The target is a putative endonuclease from Hymenobacteraceae.

Target sequence: MQTQDAHYYVYIFGDKPREDVEIGIAGNLQQHVLQHKSPQTSQVAPLQKAKLVYYEHYAASEEAQTREQQIKGGGMDSAYNLIESMNPNWLDLSDTLED

Starting minibinder sequence: HRRRYRVNFDAAELRRDLLAVLAAEGPDDRDEIADAVVAALEEVRANPDPGGEVLSASSLVQIFLQLHRNERRFGRASPANMRRKMRRILFRRQ

Predicted starting complex, target first:
Amino acid sequence: MQTQDAHYYVYIFGDKPREDVEIGIAGNLQQHVLQHKSPQTSQVAPLQKAKLVYYEHYAASEEAQTREQQIKGGGMDSAYNLIESMNPNWLDLSDTLED
Amino acid sequence: HRRRYRVNFDAAELRRDLLAVLAAEGPDDRDEIADAVVAALEEVRANPDPGGEVLSASSLVQIFLQLHRNERRFGRASPANMRRKMRRILFRRQ
Repeated sequence: MQTQDAHYYVYIFGDKPREDVEIGIAGNLQQHVLQHKSPQTSQVAPLQKAKLVYYEHYAASEEAQTREQQIKGGGMDSAYNLIESMNPNWLDLSDTLED
Repeated sequence: HRRRYRVNFDAAELRRDLLAVLAAEGPDDRDEIADAVVAALEEVRANPDPGGEVLSASSLVQIFLQLHRNERRFGRASPANMRRKMRRILFRRQ
């Protein structure tokens, strides 16, 4: 069976461990990564949530929406623990996405 | 600035740990996946950047598991693709 062509990513962007993060959903995560790494940050303080530190890939929008709400509803400490359970060093995962 | 990493692991132990996490997933090509990932990490170890943060074997296995879960849902968790993704996180990037 062909996999569904719909792609939904629940993502977390951050920078340094346990600093503020952005949680959301994207249908094109590579394009969304470019927004977080946009050159406009060069005119502002260089700190921003530019690293993709966690993501989950779903074929159905409803699954991604439910998951995003679970992650956001758990608060920042819960999100930090989730990130660290699968990416303890807060590595930037953006290069793992398809070119 | 942490753009590049150094890795510290024993290859046989890393392979065992990769196979352990893959056993729960059940892919037919799990030996090939584990071999490909170990080979990628040996390449990173052989080409370290002197100022890089050192990552442990357990951290490498956890990263692998996250990537594998994401790719498996769409049938893209091949040995070649998992090797490439592990290299891209850890080896030099522009």

All structures here, and the effects assigned to each mutation, are computed predictions rather than measurements.

The first step is R69G, in helix 3 of the binder, where the arginine only grazes target M86. The predicted effect is negative, and the starting design remains the running best. The glycine variant cannot be placed reliably on the target. So light a contact hardly explains the loss; more likely, glycine's flexibility weakens the helix that supplies much of the interface.

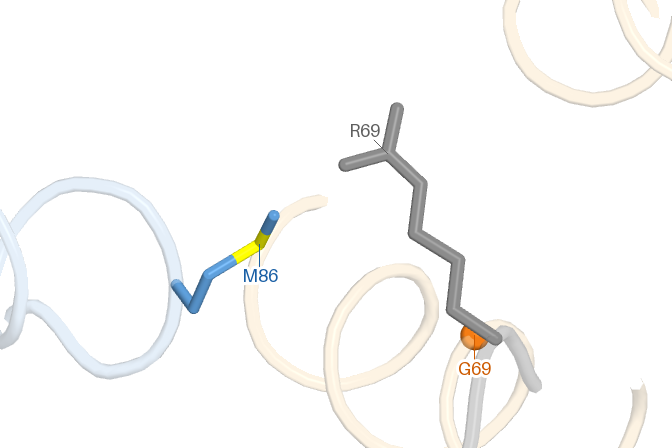
R69G beside target M86, with the old side chain in gray, the new residue in orange and the target in blue. Throughout, dashed lines are the polar contacts of just the one model drawn; a bond that most other predictions lack is treated as absent in the text.

I89M changes a helix 4 residue that rests against target L91, L93 and T96. Predicted affinity is essentially unchanged, and the mutation is not kept. Methionine retains only the T96 contact, and binder E53 loses its hydrogen bond to target N89. This largely nonpolar patch seems to tolerate another hydrophobic side chain, even one that covers less of it.

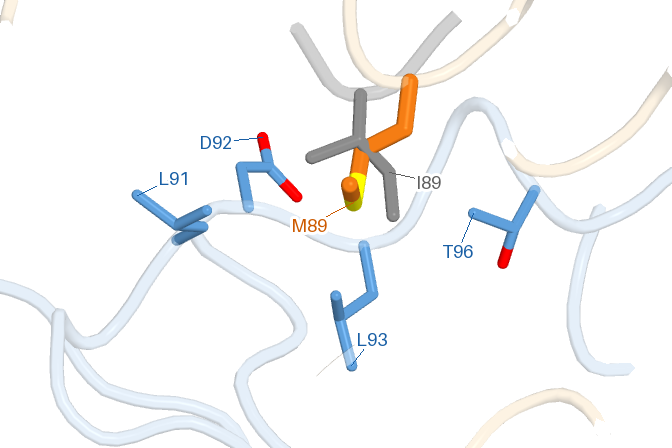
I89M with target L91, D92, L93 and T96.

In the same helix, K85L replaces a lysine that lies against target T96 and hydrogen-bonds to its backbone. The mutation is predicted to destabilize the complex and is dropped. No dependable pose emerges, but leucine's side chain cannot donate a hydrogen bond, and losing a positive charge near the target's acidic C-terminal end may add to the cost.

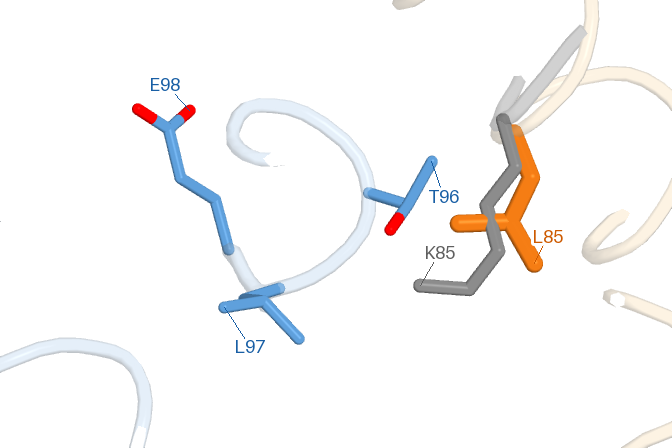
K85L with target T96, L97 and E98.

R2E reverses a charge in the binder's N-terminal loop, where the arginine has no consistent contact with the target. The predicted effect is neutral, so R2 stays. Glutamate finds no lasting partner either, which probably explains why such a sharp chemical change matters so little.

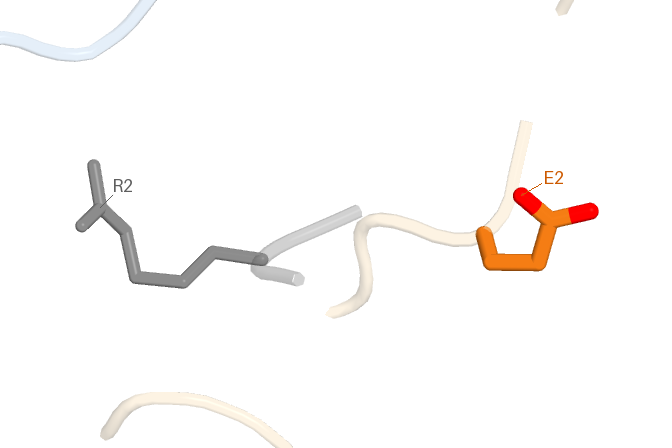
R2E, with the old binder overlaid on the new pose and no target residue near enough to show.

L67R alters a helix 3 leucine that touches target T96. It is expected to reduce affinity sharply and is set aside. The variant's position on the target is uncertain, leaving no new contacts to interpret. A plausible reason is that a long, charged side chain is costly to bury where leucine offered compact, nonpolar packing.

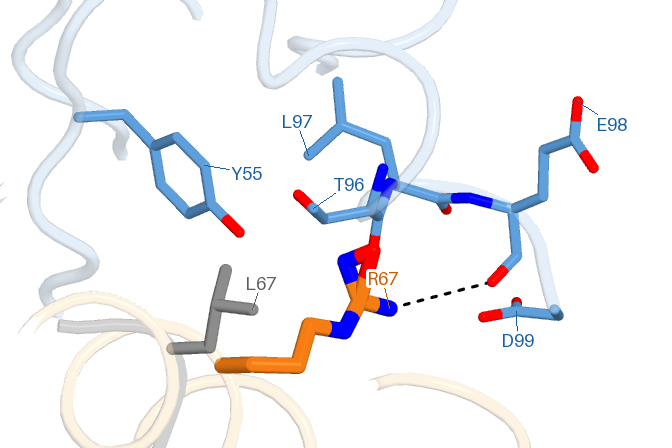
L67R with target Y55, T96, L97, E98 and D99.

I89L returns to the helix 4 isoleucine that contacts target L91, L93 and T96. The predicted effect is large and positive, and this variant becomes the running best. Leucine sits against target L91 and T96. Nearby, binder R88 gains a hydrogen bond to the backbone of target D99 and binder R92 forms a salt bridge with target D95, although binder K85 no longer packs against T96. Leucine branches farther from the backbone than isoleucine and suits a helix better, so it may settle helix 4 against this acidic stretch. Methionine also suits helices but brought no gain, which suggests that leucine's particular shape matters.

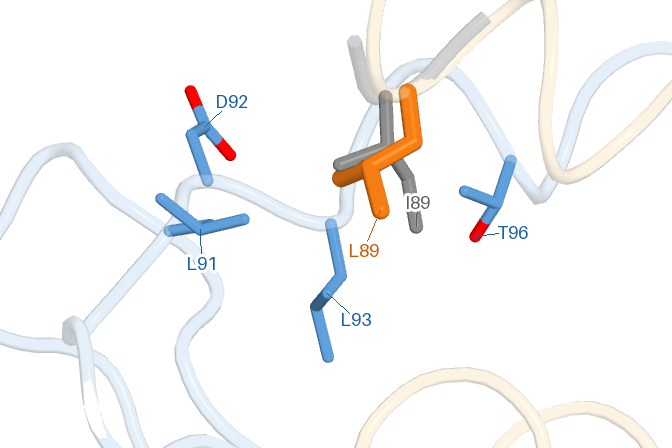
I89L with target L91, D92, L93 and T96.

With L89 in place, I63R changes a helix 3 residue nestled against target N87 and L91. The mutation is predicted to destabilize the complex severely and is not carried forward. Arginine reaches target D95 and T96, forming a salt bridge with D95, and the binder shifts. Other contacts appear, but binder Y5 and L55 both leave target L91, and binder E53 loses its bond to target N89. The new charge pair apparently cannot compensate for pulling the binder's strands off this target loop.

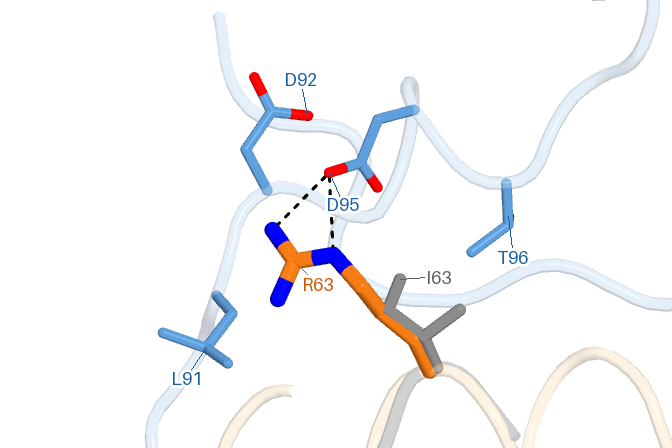
I63R with target L91, D92, D95 and T96, the old binder overlaid on the new pose.

Q66F replaces a helix 3 glutamine that touches target Y54 and M86 and hydrogen-bonds to the backbones of Y55 and M86. Expected affinity stays about the same, and glutamine is retained. The phenyl ring contacts target Y54, Y55, M86 and L93. Binder K85 gains contacts with target T96 and E98, while binder Q62 and N70 give up some packing. Broader nonpolar contact seems roughly to offset the hydrogen bonds that phenylalanine cannot make.

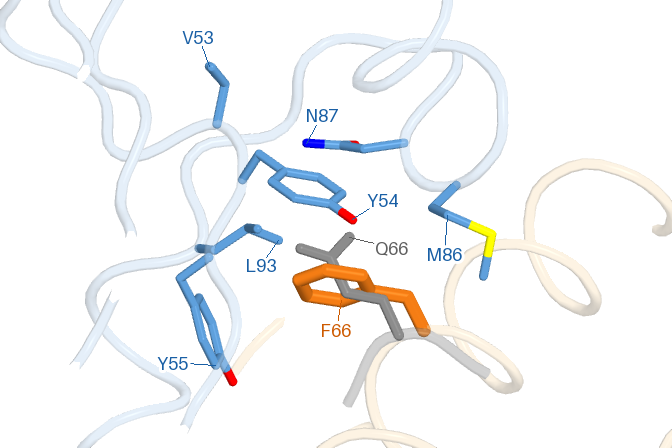
Q66F with target Y54, Y55, M86 and L93.

L67Y+L89E changes two binder leucines: L67 in helix 3, now against target Y55 and T96, and L89 in helix 4, against target L91 and T96. Their combined predicted effect is strongly negative, and both leucines stay. No trustworthy arrangement of the complex is obtained. Tyrosine may crowd the space around T96, and glutamate would bring a negative charge to a nonpolar patch bordered by acidic residues, but this step cannot separate the two.

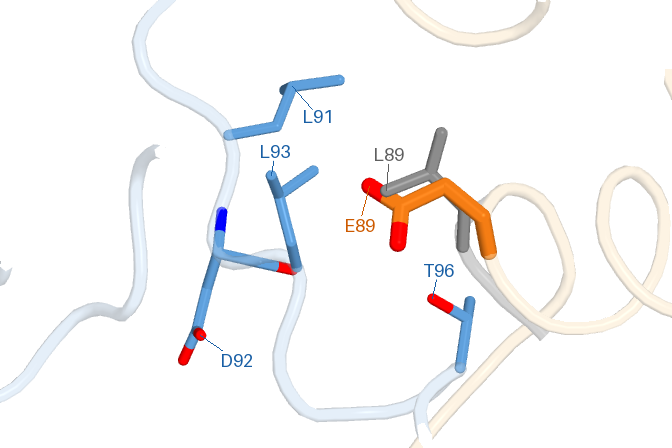
L89E, one mutation of the pair, with target L91, D92, L93 and T96.

R88P replaces a helix 4 arginine that lies along target E98, forms a salt bridge with it and hydrogen-bonds to the backbone of D99. The mutation is expected to reduce affinity greatly and is discarded. The variant has no well-defined pose. Proline cannot make those polar interactions and lacks the backbone amide hydrogen a helix relies on, so both lost contacts and distortion could contribute.

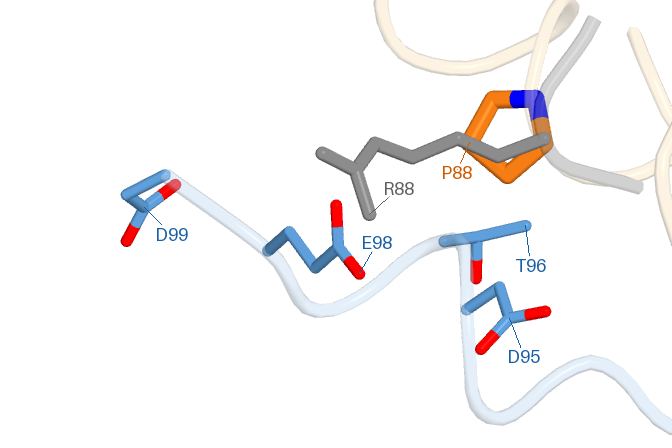
R88P with target D95, T96, E98 and D99.

F74M+R88P combines that replacement of the arginine facing target E98 and D99 with a change in helix 3, where F74 touches target H7, H57, Y58 and A59. The pair is predicted to destabilize the complex, leaving the running best unchanged. Methionine keeps only target H57 and Y58, proline meets target D95, and binder L89 gains contact with target L93. The loss is milder than with R88P alone, so F74M may cushion it, though the contacts do not make clear how.

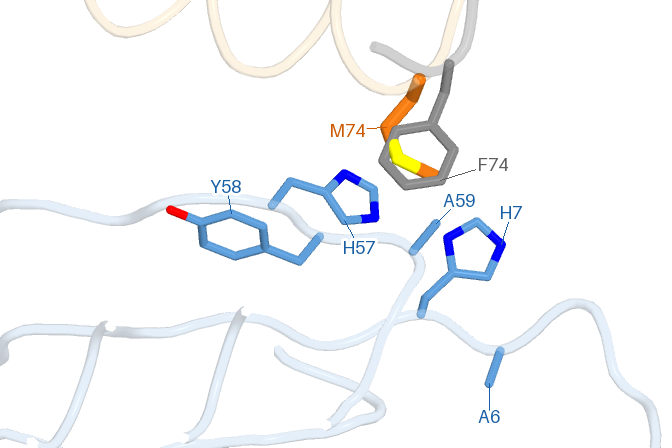
F74M, one mutation of the pair, with target H7, H57, Y58 and A59.

I63V shortens the helix 3 isoleucine that rests on target N87 and L91. This is expected to enhance affinity, and V63 joins L89 in the running best. Valine still touches target N87, and its backbone forms a hydrogen bond with the backbone of target M86. Binder S59 now meets target P88, while binder E53 loses its bond to target N89. A slightly smaller side chain probably lets the helix sit closer to this part of the target.

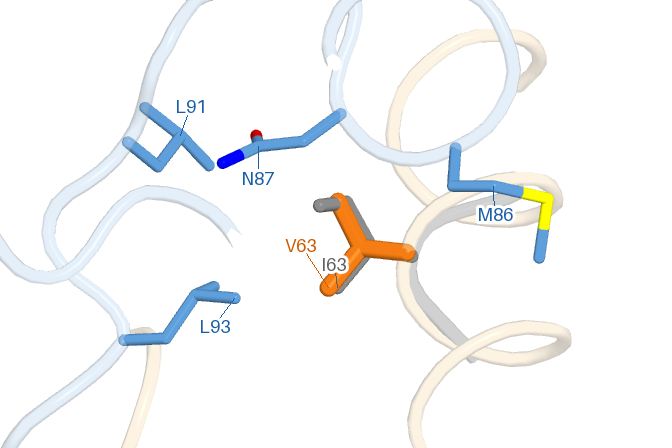
I63V with target M86, N87, L91 and L93.

V63Y puts an aromatic ring at the same position, where valine contacts target N87 and shares a backbone hydrogen bond with M86. The predicted effect is large and negative, so valine stays. Tyrosine hydrogen-bonds to target N87 and N89 and presses against N87, P88 and L91. However, binder S59 leaves target P88, binder Q66 loses its bond to the target M86 backbone, and binder L67 leaves target Y55. As with arginine, a large residue here seems to make its own contacts at its neighbors' expense.

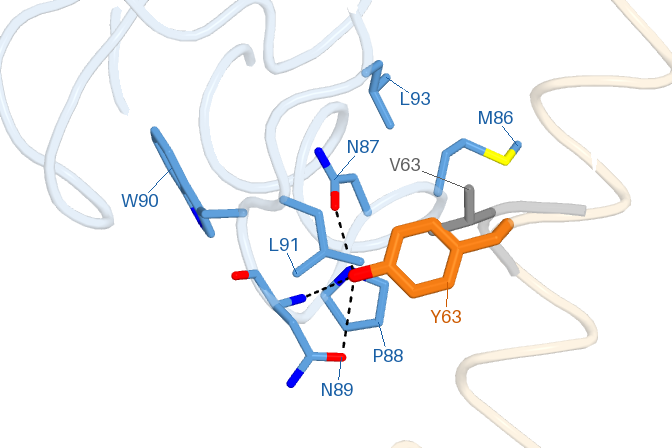
V63Y with target M86, N87, P88, N89 and L91.

Q62I changes the adjacent helix 3 residue, which lies against target M86 and P88. The modelled complex is about as stable as before, and the mutation is not adopted. Isoleucine touches the same residues; binder L89 gains target L93, while binder V63 loses its backbone bond to M86. Methionine and proline offer a mostly nonpolar surface, so glutamine's amide is probably dispensable here.

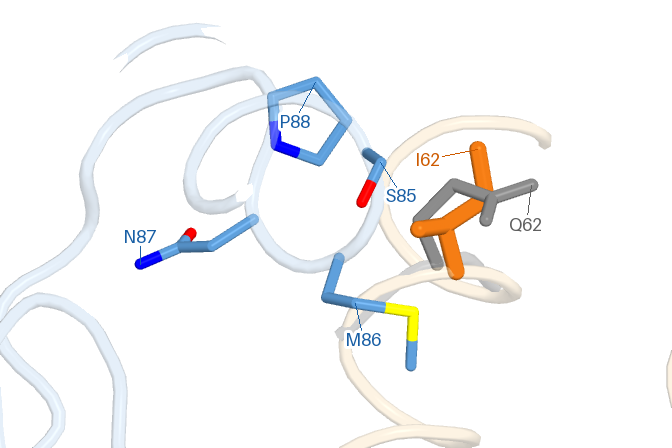
Q62I with target S85, M86, N87 and P88.

Farther along helix 3, R73F replaces an arginine that hydrogen-bonds to the backbone of target H57 and leans on Y58. The mutation is expected to reduce affinity, and R73 is kept. Phenylalanine instead touches target H7 and H57. Binder N70 gains a hydrogen bond to target Y9, but binder V63, Q66 and L67 each lose a contact. The arginine's bond to the target strand may help align the helix in a way the ring cannot.

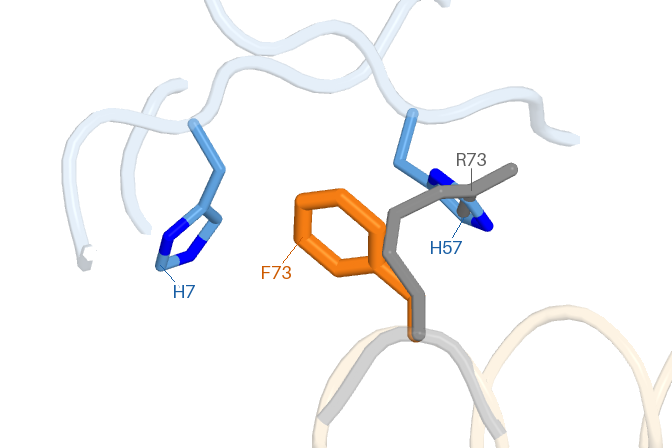
R73F with target H7 and H57, the old binder overlaid on the new pose.

Q62A+F74R changes two helix 3 residues: the glutamine against target M86 and P88, and the phenylalanine against target H7, H57, Y58 and A59. Together they are predicted to stabilize the complex, and both enter the running best. Alanine preserves the M86 and P88 contacts, while arginine touches H57 and forms a salt bridge with target D99. Binder E53 regains its bond to target N89, although binder E71 now lies near the like charge of D99. A compact residue at 62 and a positive charge at 74 could each help, but neither mutation is tested alone.

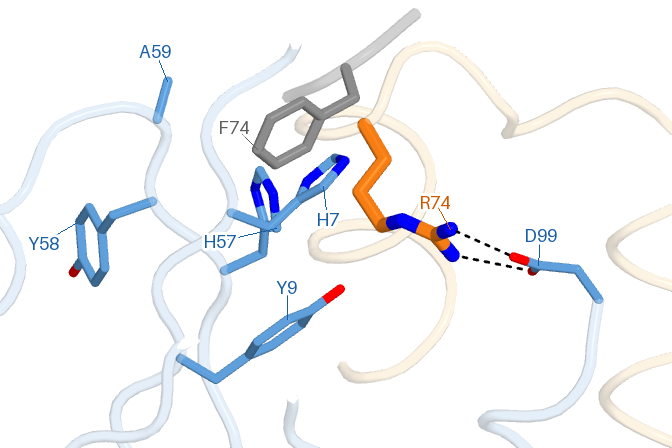
F74R, one mutation of the pair, with target H7, H57, Y58, A59 and D99.

A62Y replaces the new alanine, which sits against target M86 and P88. The mutation is predicted to destabilize the complex substantially and is not kept. Tyrosine contacts target M86, N87 and L93, and the binder moves. Despite some new contacts, binder V63 loses its backbone bond to target M86, binder L65 leaves M86, and binder Q66 leaves target Y54. Since alanine, glutamine and isoleucine are all accommodated, the ring probably exceeds the room available.

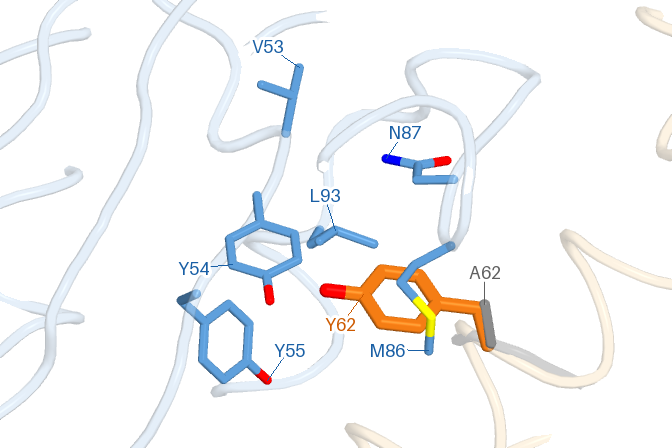
A62Y with target Y54, M86, N87 and L93, the old binder overlaid on the new pose.

The best design overall carries Q62A+I63V+F74R+I89L. Together these mutations are expected to enhance affinity greatly over the starting design, and the interface is predicted with confidence.

Final sequence: HRRRYRVNFDAAELRRDLLAVLAAEGPDDRDEIADAVVAALEEVRANPDPGGEVLSASSLVAVFLQLHRNERRRGRASPANMRRKMRRLLFRRQ

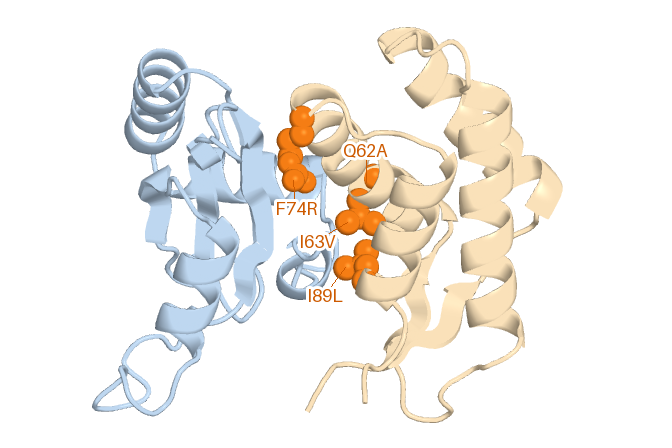
The final complex, with the target in pale blue, the binder in pale orange and the side chains that differ from the start as orange spheres.

For this target, the predictions favor a binder whose helix 3 lies close against target M86 to P88 and the strand from Y54 to Y58. Compact residues suit that approach: valine at binder position 63 and a small or medium side chain at 62. Binder Q66, N70 and R73 hydrogen-bond to the target backbone, though phenylalanine does about as well at 66. The patch formed by target Y55, L91, L93 and T96 is best served, among the variants tried, by leucines at binder positions 67 and 89, with binder Y5 and L55 also covering L91.

Around that core, the predictions favor positive charges facing target D95, E98 and D99, supplied by binder K85, R88 and nearby loop arginines; R74 fits this pattern, although its separate contribution is unknown. They disfavor tyrosine at 62 or 63, charged residues at 63, 67 and probably 89, hydrophobic replacements for R73 and K85, and glycine or proline within the contacting helices. Added contacts at one position are a poor guide when the surrounding interface has to give way to make room for them.